The target is the ribbon-helix-helix domain antitoxin of a Bacteroidaceae toxin-antitoxin system: MAKIIEYKTLKKRIVRAISKGNHSTKYIIEAVECELQYRDFCRAIAELQCEGIVSYSDELEGYYLTK

The starting binder is a nanobody: QVQLQESGGGLVQAGGSLRLSCAASGSISSFNSMGWYRQAPGKQRELVAHSGSDGSTDYADSVKGRFTISRDNAKNTVYLQMNSLKPEDTAVYYCNAMYIDRDLDGRNYWGQGTQVTVSS

Modelled complex:
């Protein structure tokens, strides 16, 4: 069974996954290995957007680091 | 393809109540999560309330006991009942909704925001 990732670690892994070129929701979730934590992923990605760390591009159909 | 539209904002006296609604339109009939965020002038947008598809709810400490999130999945709508409003609740309130299908395709969406102003 996949292990549950602590929330602060989950946020860091999402940022790292995007920095490595994983932009789609699918690739981010697979790179982070958070398939059992969709609720936490939904909250984390929104929080990162609120913090101005992550943005979404309709043109790229994916998330990217804002800075 | 998906649009979120907030409504129900306005000017209200402290101690009063407002009910916000967020209706989703487009091709998606259900969301993994829906929630409310707010941004006061000069501040970072912050979580107010979150509702997961599993029925879970989470609230910011500053609104616990005063605000209630609810969903009407048949209407693809999320609500925020805001009671005992305080001037510090003044902000633009944004709806957020996340859809992820079985193939892990999807994304979250933000609404345009609705202004809530609480006067003393």
């Amino acid at each position: 069974m996949a292990k549950i990732i602590e929330y602060k670690t989950l946020k860091k892994r999402i940022v790292r996954a995007i920095s490595k070129g994983n932009h789609s929701t699918k690739y981010i979730i697979e790179a982070v290995e958070c398939e059992l934590q969709y609720r936490d992923f939904c909250r984390a990605i929104a929080e990162l957007q609120c913090e101005g760390i992550v943005s979404y591009s309709d043109e790229l159909e994916g998330y990217y680091l804002t800075k | 393809q998906v649009q979120l539209q907030e409504s129900g904002g306005g000017l209200v006296q402290a101690g009063g109540s407002l009910r916000l609604s967020c209706a989703a339109s487009g091709s998606i009939s259900s969301f993994n999560s829906m929630g409310w965020y707010r941004q006061a002038p000069g501040k970072q947008r912050e979580l107010v309330a979150h509702s997961g598809s599993d029925g879970s709810t989470d609230y910011a400490d500053s609104v616990k006991g005063r605000f209630t999130i609810s969903r009407d999945n048949a209407k693809n709508t999320v609500y925020l009942q805001m009671n005992s409003l305080k001037p510090e609740d003044t902000a633009v309130y944004y709806c957020n909704a996340m859809y992820i299908d079985r193939d892990l395709d999807g994304r979250n969406y933000w609404g345009q925001g609705t202004q809530v102003t609480v006067s003393s």

The site is mostly helical. Target Phe41, Cys42, Ala46 and Cys50 form a nonpolar strip, with Thr25, Lys26, Tyr38, Arg39, Arg43, Gln49 and Tyr63 offering polar partners. Numbering is sequential along each chain, with no antibody scheme. Every structure here, and every gain, loss or tie, is a computed estimate rather than a measurement.

Each candidate adds mutations to the template, the best binder so far, and is compared with it.

Would leucine 104 to glycine, with arginine 107 to serine, likely compromise the binder's hold? Yes, the predicted hold is far weaker. In CDR3, Gly104 keeps the backbone hydrogen bond to target Lys26 but lacks a side chain to cover Lys26, Ile29 and Tyr38. Ser107 gives up target Tyr56 and the salt bridge to target Asp58. Either loss could matter.

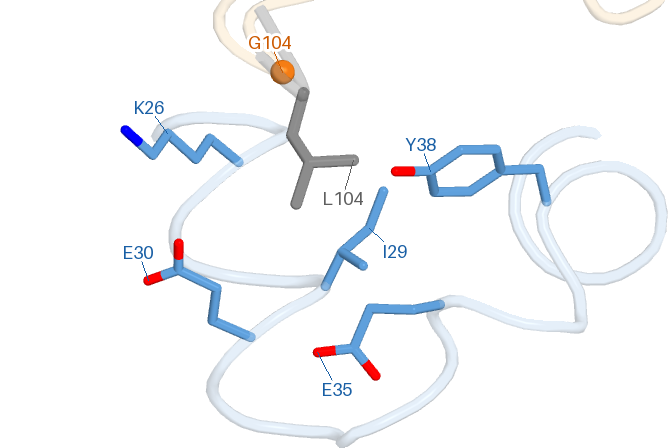
Leucine 104 to glycine near target Lys26, Ile29 and Tyr38, with the old side chain gray, the new orange and the target blue. Each close-up shows one of several predicted models, with close polar atoms joined by dashes; the description keeps to bonds found in a majority of the models.

How does serine 33 to tyrosine, with aspartate 103 to glutamine, look for binding? Very poor; predicted binding deteriorates sharply. Tyr33 in CDR1 reaches target Arg39 as well as Cys42, while binder Asp58 loses its salt bridge to Arg39. Position 103 only grazes target Lys26 either way. The ring may disturb neighbouring CDR2.

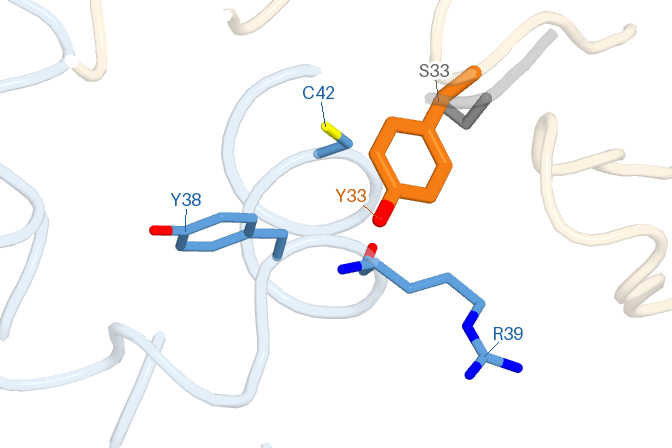
Serine 33 to tyrosine near target Tyr38, Arg39 and Cys42.

Is complex formation favoured or disfavoured by leucine 104 to tryptophan with asparagine 108 to methionine? Disfavoured, in the model. Trp104 keeps leucine's contacts and adds target Glu35. Met108 in CDR3 trades side-chain hydrogen bonds to target Gln49 and Tyr63 for contact with Ile45 and Ala46, possibly leaving polar groups unsatisfied.

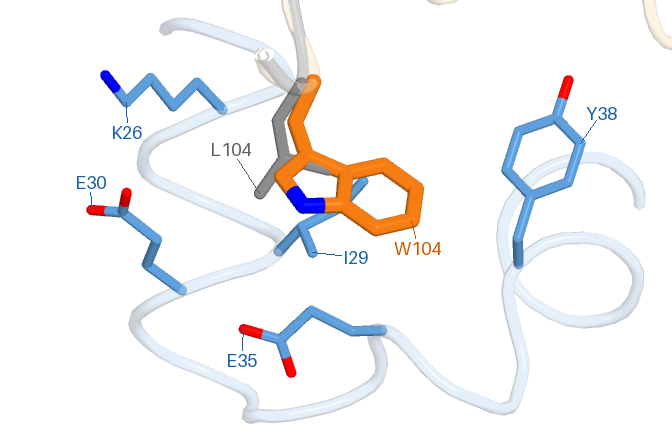
Leucine 104 to tryptophan near target Ile29, Glu35 and Tyr38.

True or false: methionine 98 to leucine, with glycine 106 to alanine, would cost some binding? True, and the predicted loss is large. In the template's CDR3, Met98 rests on target Phe41 and Cys42, and the Gly106 backbone hydrogen-bonds to target Thr25. The candidate cannot be placed reliably, so contacts cannot explain the loss.

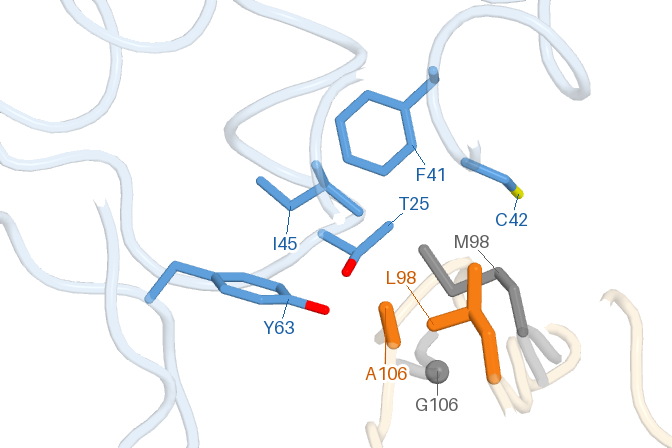
Methionine 98 to leucine and glycine 106 to alanine near target Thr25, Phe41 and Cys42.

Is serine 33 to phenylalanine, with serine 56 to threonine, likely to make the binder stickier? No, it is predicted to be much less sticky. Phe33 adds target Tyr38 and Arg39, but binder Leu104 loses Tyr38, and Thr56 in CDR2 scarcely reaches Arg39. Again, a ring at 33 may displace useful contacts.

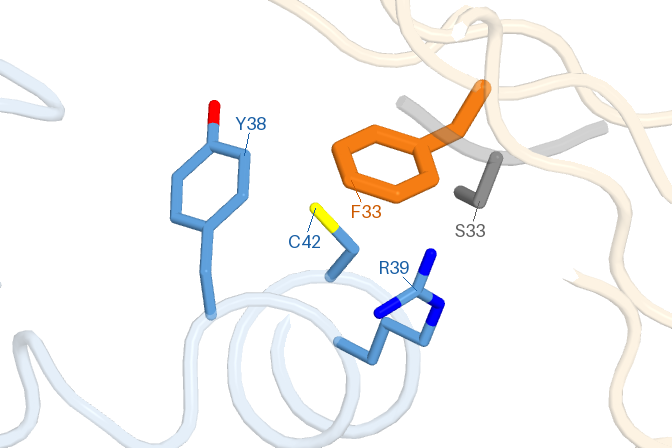
Serine 33 to phenylalanine near target Tyr38, Arg39 and Cys42.

True or false: relative to the template, methionine 98 to valine with isoleucine 100 to valine would favour binding? False; predicted binding is strongly disfavoured. The original CDR3 pair covers target Thr25, Phe41 and Cys42. Shorter side chains may underfill this patch, though no dependable arrangement emerges to confirm it.

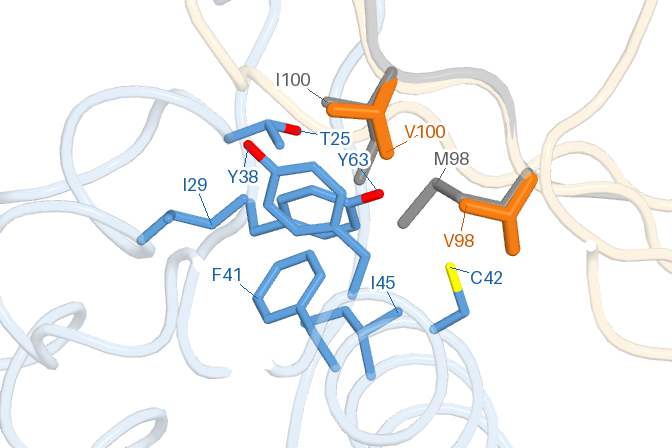
Methionine 98 to valine and isoleucine 100 to valine, overlaid on the template pose near target Thr25 and Phe41.

Would arginine 107 to lysine, with asparagine 108 to glycine, likely compromise the hold? Yes, the modelled hold loosens. Lys107 preserves the contacts with target Tyr56 and Asp58, whereas Gly108 keeps only the backbone bond to target Tyr63. The missing amide's hydrogen bonds seem the likelier cause.

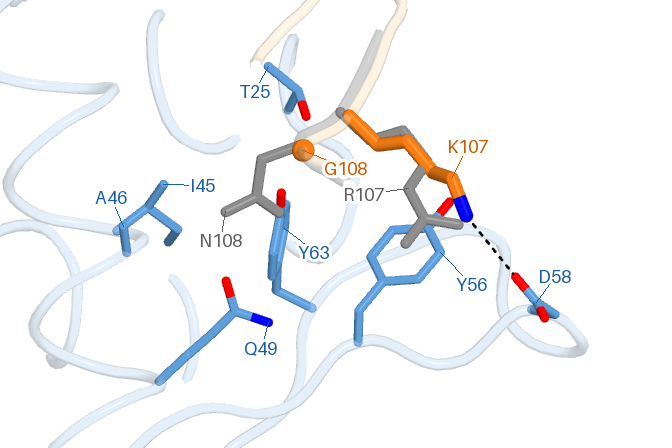
Arginine 107 to lysine and asparagine 108 to glycine near target Gln49, Asp58 and Tyr63.

How does serine 56 to asparagine, with asparagine 108 to phenylalanine, look for binding? Poor, with a steep predicted decline. Ser56 originally touches target Arg39, and a phenyl ring cannot replace Asn108's hydrogen bonds to target Gln49 and Tyr63. The new complex is too uncertain to interpret further.

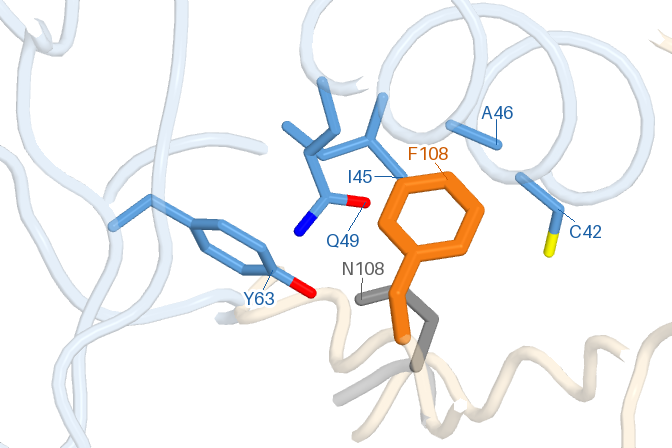
Asparagine 108 to phenylalanine, overlaid on the template pose near target Gln49 and Tyr63.

Is complex formation favoured or disfavoured by histidine 50 to valine with serine 56 to arginine? Neither; the prediction is about the same. Val50 in CDR2 lets go of target Arg39 and Arg43, and Arg56 lies against the like-charged Arg39. Both look costly, so this edge may be forgiving.

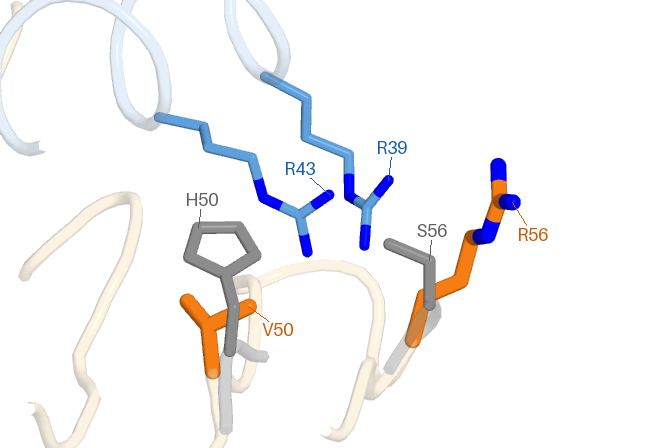
Histidine 50 to valine and serine 56 to arginine near target Arg39 and Arg43.

True or false: asparagine 32 to threonine, with arginine 107 to leucine, would cost some binding? True, predicted binding falls. Thr32 in CDR1 gains target Tyr38 and Cys42, but uncharged Leu107 cannot pair with target Asp58 and only brushes Tyr56. Binder Gly106 and Asn108 also lose backbone hydrogen bonds, suggesting a less settled CDR3.

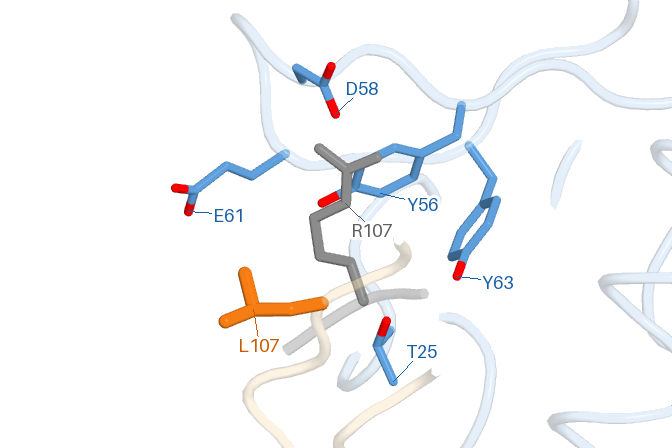
Arginine 107 to leucine near target Tyr56, Asp58 and Glu61.

Is methionine 98 to phenylalanine, with leucine 104 to phenylalanine, likely to make the binder stickier? Yes, it is predicted to be stickier, and both mutations enter the template. Phe98 keeps target Phe41 and Cys42 and adds Ile45. Phe104 retains the backbone bond to target Lys26 and lies against Ile29, Glu35 and Tyr38. The rings plausibly fill these surfaces better, although binder His50, Asp58 and Ile100 lose contacts. Neither mutation earns sole credit.

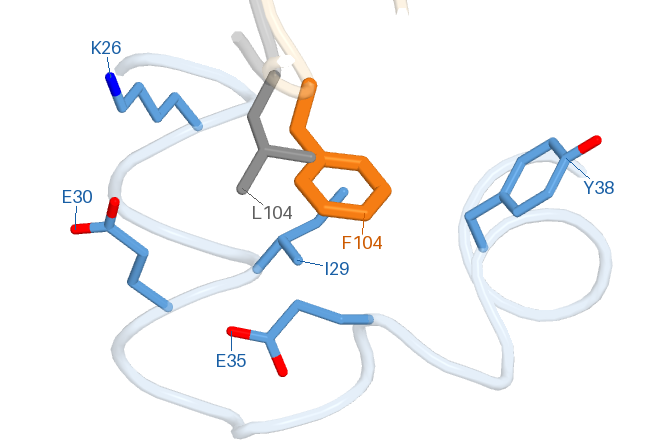
Leucine 104 to phenylalanine near target Ile29, Glu35 and Tyr38.

True or false: relative to this template, isoleucine 100 to asparagine with arginine 107 to lysine would favour binding? False; computed binding drops greatly. Polar Asn100 loses isoleucine's contact with target Thr25 and Tyr38. Lys107 again preserves arginine's partners, which points to lost nonpolar packing at 100.

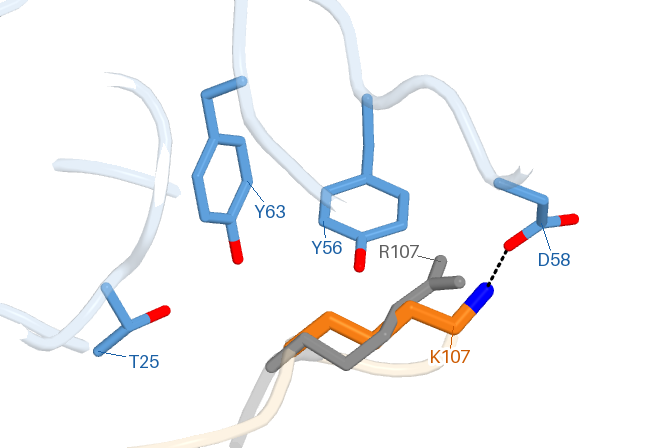
Arginine 107 to lysine near target Tyr56 and Asp58.

Would asparagine 96 to threonine, with isoleucine 100 to valine, likely compromise the hold? Yes, a weaker hold is expected. Position 96 in CDR3 loses only a marginal touch on target Ala46. Val100 leaves target Tyr38 and hardly reaches Thr25, while binder Phe98 loses target Ile45. Isoleucine's extra carbon appears useful.

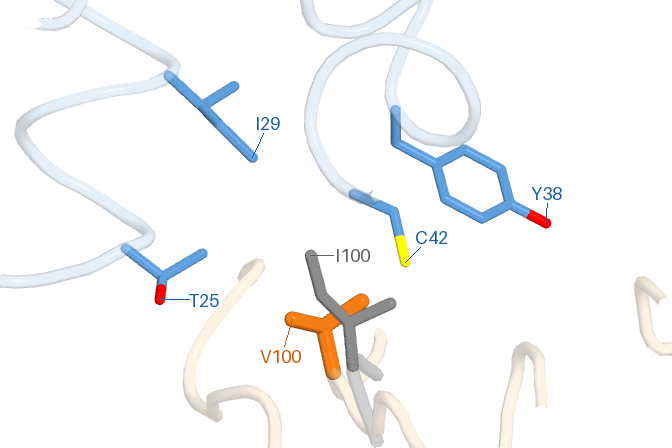
Isoleucine 100 to valine near target Thr25 and Tyr38.

How does asparagine 96 to lysine, with asparagine 108 to tyrosine, look for binding? Very poor; modelled binding is far weaker, with no trustworthy placement. A long charged chain near target Ala46 may fit badly, as may a ring replacing the amide that bonds to target Gln49 and Tyr63.

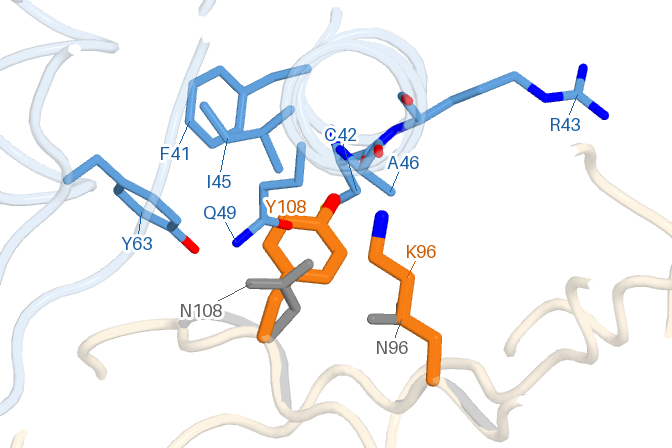
Asparagine 96 to lysine and asparagine 108 to tyrosine, overlaid on the template pose near target Ala46 and Gln49.

Is complex formation favoured or disfavoured by phenylalanine 98 to glutamate with arginine 107 to phenylalanine? Disfavoured, by prediction. Glu98 leaves target Phe41, Cys42 and Ile45 to hydrogen-bond with Thr25 and Tyr63, and Phe107 loses target Tyr56 and Asp58. The binder shifts, shedding framework contacts with target Cys50 and Glu51. The new bonds apparently cannot repay these losses.

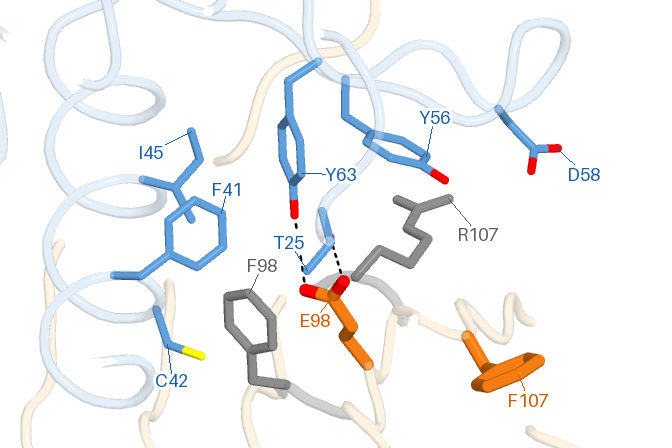
Phenylalanine 98 to glutamate and arginine 107 to phenylalanine near target Phe41, Asp58 and Tyr63.

True or false: serine 33 to alanine, with serine 56 to glycine, would cost some binding? False; predicted binding rises, and both mutations join the template. Neither serine has a steady target contact by this stage. Ala33 settles against target Cys42, while Gly56 just skims Arg39. Binder His50 gains a hydrogen bond to the Arg39 backbone, and framework Leu47 meets target Arg43. Smaller residues may let this face sit closer.

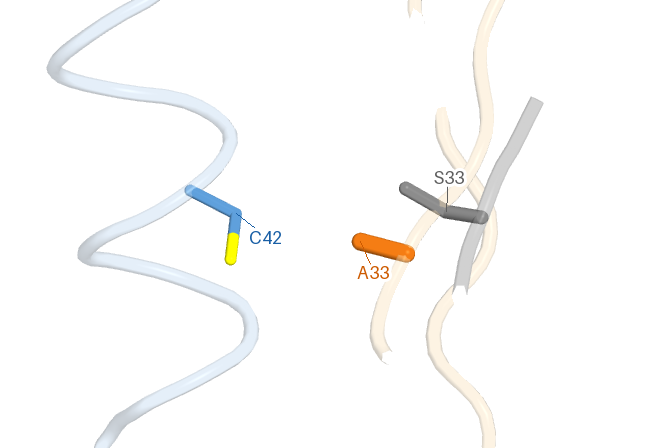
Serine 33 to alanine near target Cys42.

Is asparagine 32 to aspartate, with glycine 106 to isoleucine, likely to make the binder stickier? No, the model makes it less sticky. Asp32 adds a hydrogen bond to target Tyr38, and Ile106 presses on target Thr25 while keeping its backbone bond. However, binder Phe98 and Ile100 lose Thr25, and Phe98 loses target Phe41. Bulk at 106 may crowd them out.

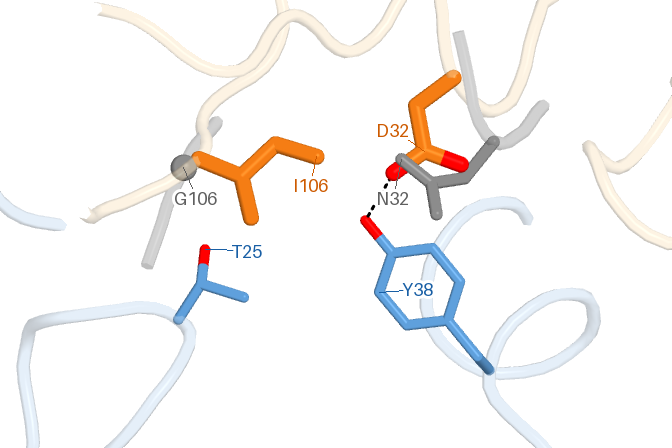
Asparagine 32 to aspartate and glycine 106 to isoleucine near target Thr25 and Tyr38.

True or false: relative to the template, phenylalanine 98 to methionine with glycine 106 to alanine would favour binding? False; it is predicted to disfavour binding. Met98 keeps target Thr25, Phe41 and Cys42 but misses Ile45, while Ala106 retains the backbone bond to Thr25. This supports a ring at 98, though alanine may share the blame.

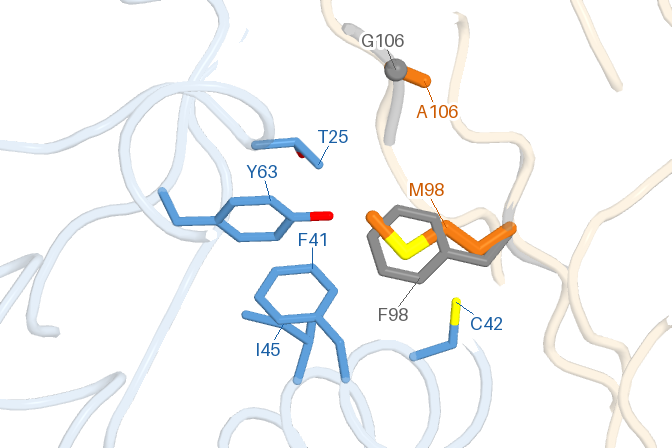
Phenylalanine 98 to methionine and glycine 106 to alanine near target Thr25, Phe41 and Ile45.

The best design carries serine 33 to alanine, serine 56 to glycine, methionine 98 to phenylalanine and leucine 104 to phenylalanine. Its interface is confidently modelled, and its predicted binding is far better than the start's: QVQLQESGGGLVQAGGSLRLSCAASGSISSFNAMGWYRQAPGKQRELVAHSGSDGGTDYADSVKGRFTISRDNAKNTVYLQMNSLKPEDTAVYYCNAFYIDRDFDGRNYWGQGTQVTVSS

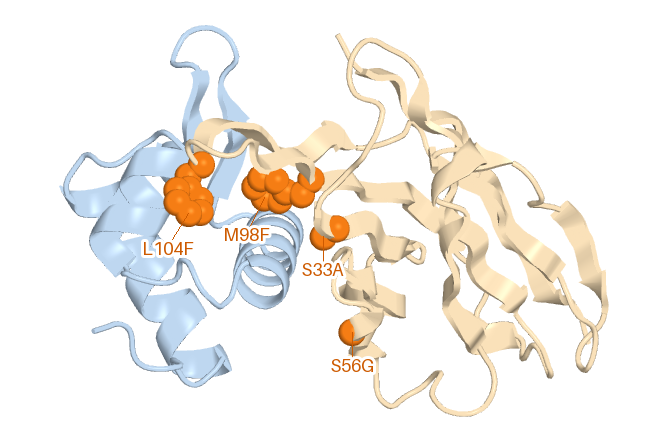
The final complex, with the target pale blue, the binder pale orange and the mutated side chains as orange spheres.

The predictions favour a binder whose CDR3 supplies nonpolar bulk: Phe98 on target Phe41, Cys42 and Ile45, Ile100 on target Thr25 and Phe41, and Phe104 on target Lys26, Ile29 and Glu35. Around these they favour polar anchors: backbone bonds from binder 104 and Gly106, a positive charge at 107 facing target Asp58, and Asn108 bonded to target Gln49 and Tyr63. Small residues at binder 33 and 56 do well together, while the unmutated framework residues Tyr37 and Trp110 cover target Ala46 and Cys50.

They disfavour rings at binder 33, shorter or charged residues at 98, smaller or polar ones at 100, side chains at 106, loss of charge at 107 and replacement of Asn108. Because the mutations come in pairs, each single-position preference remains an inference.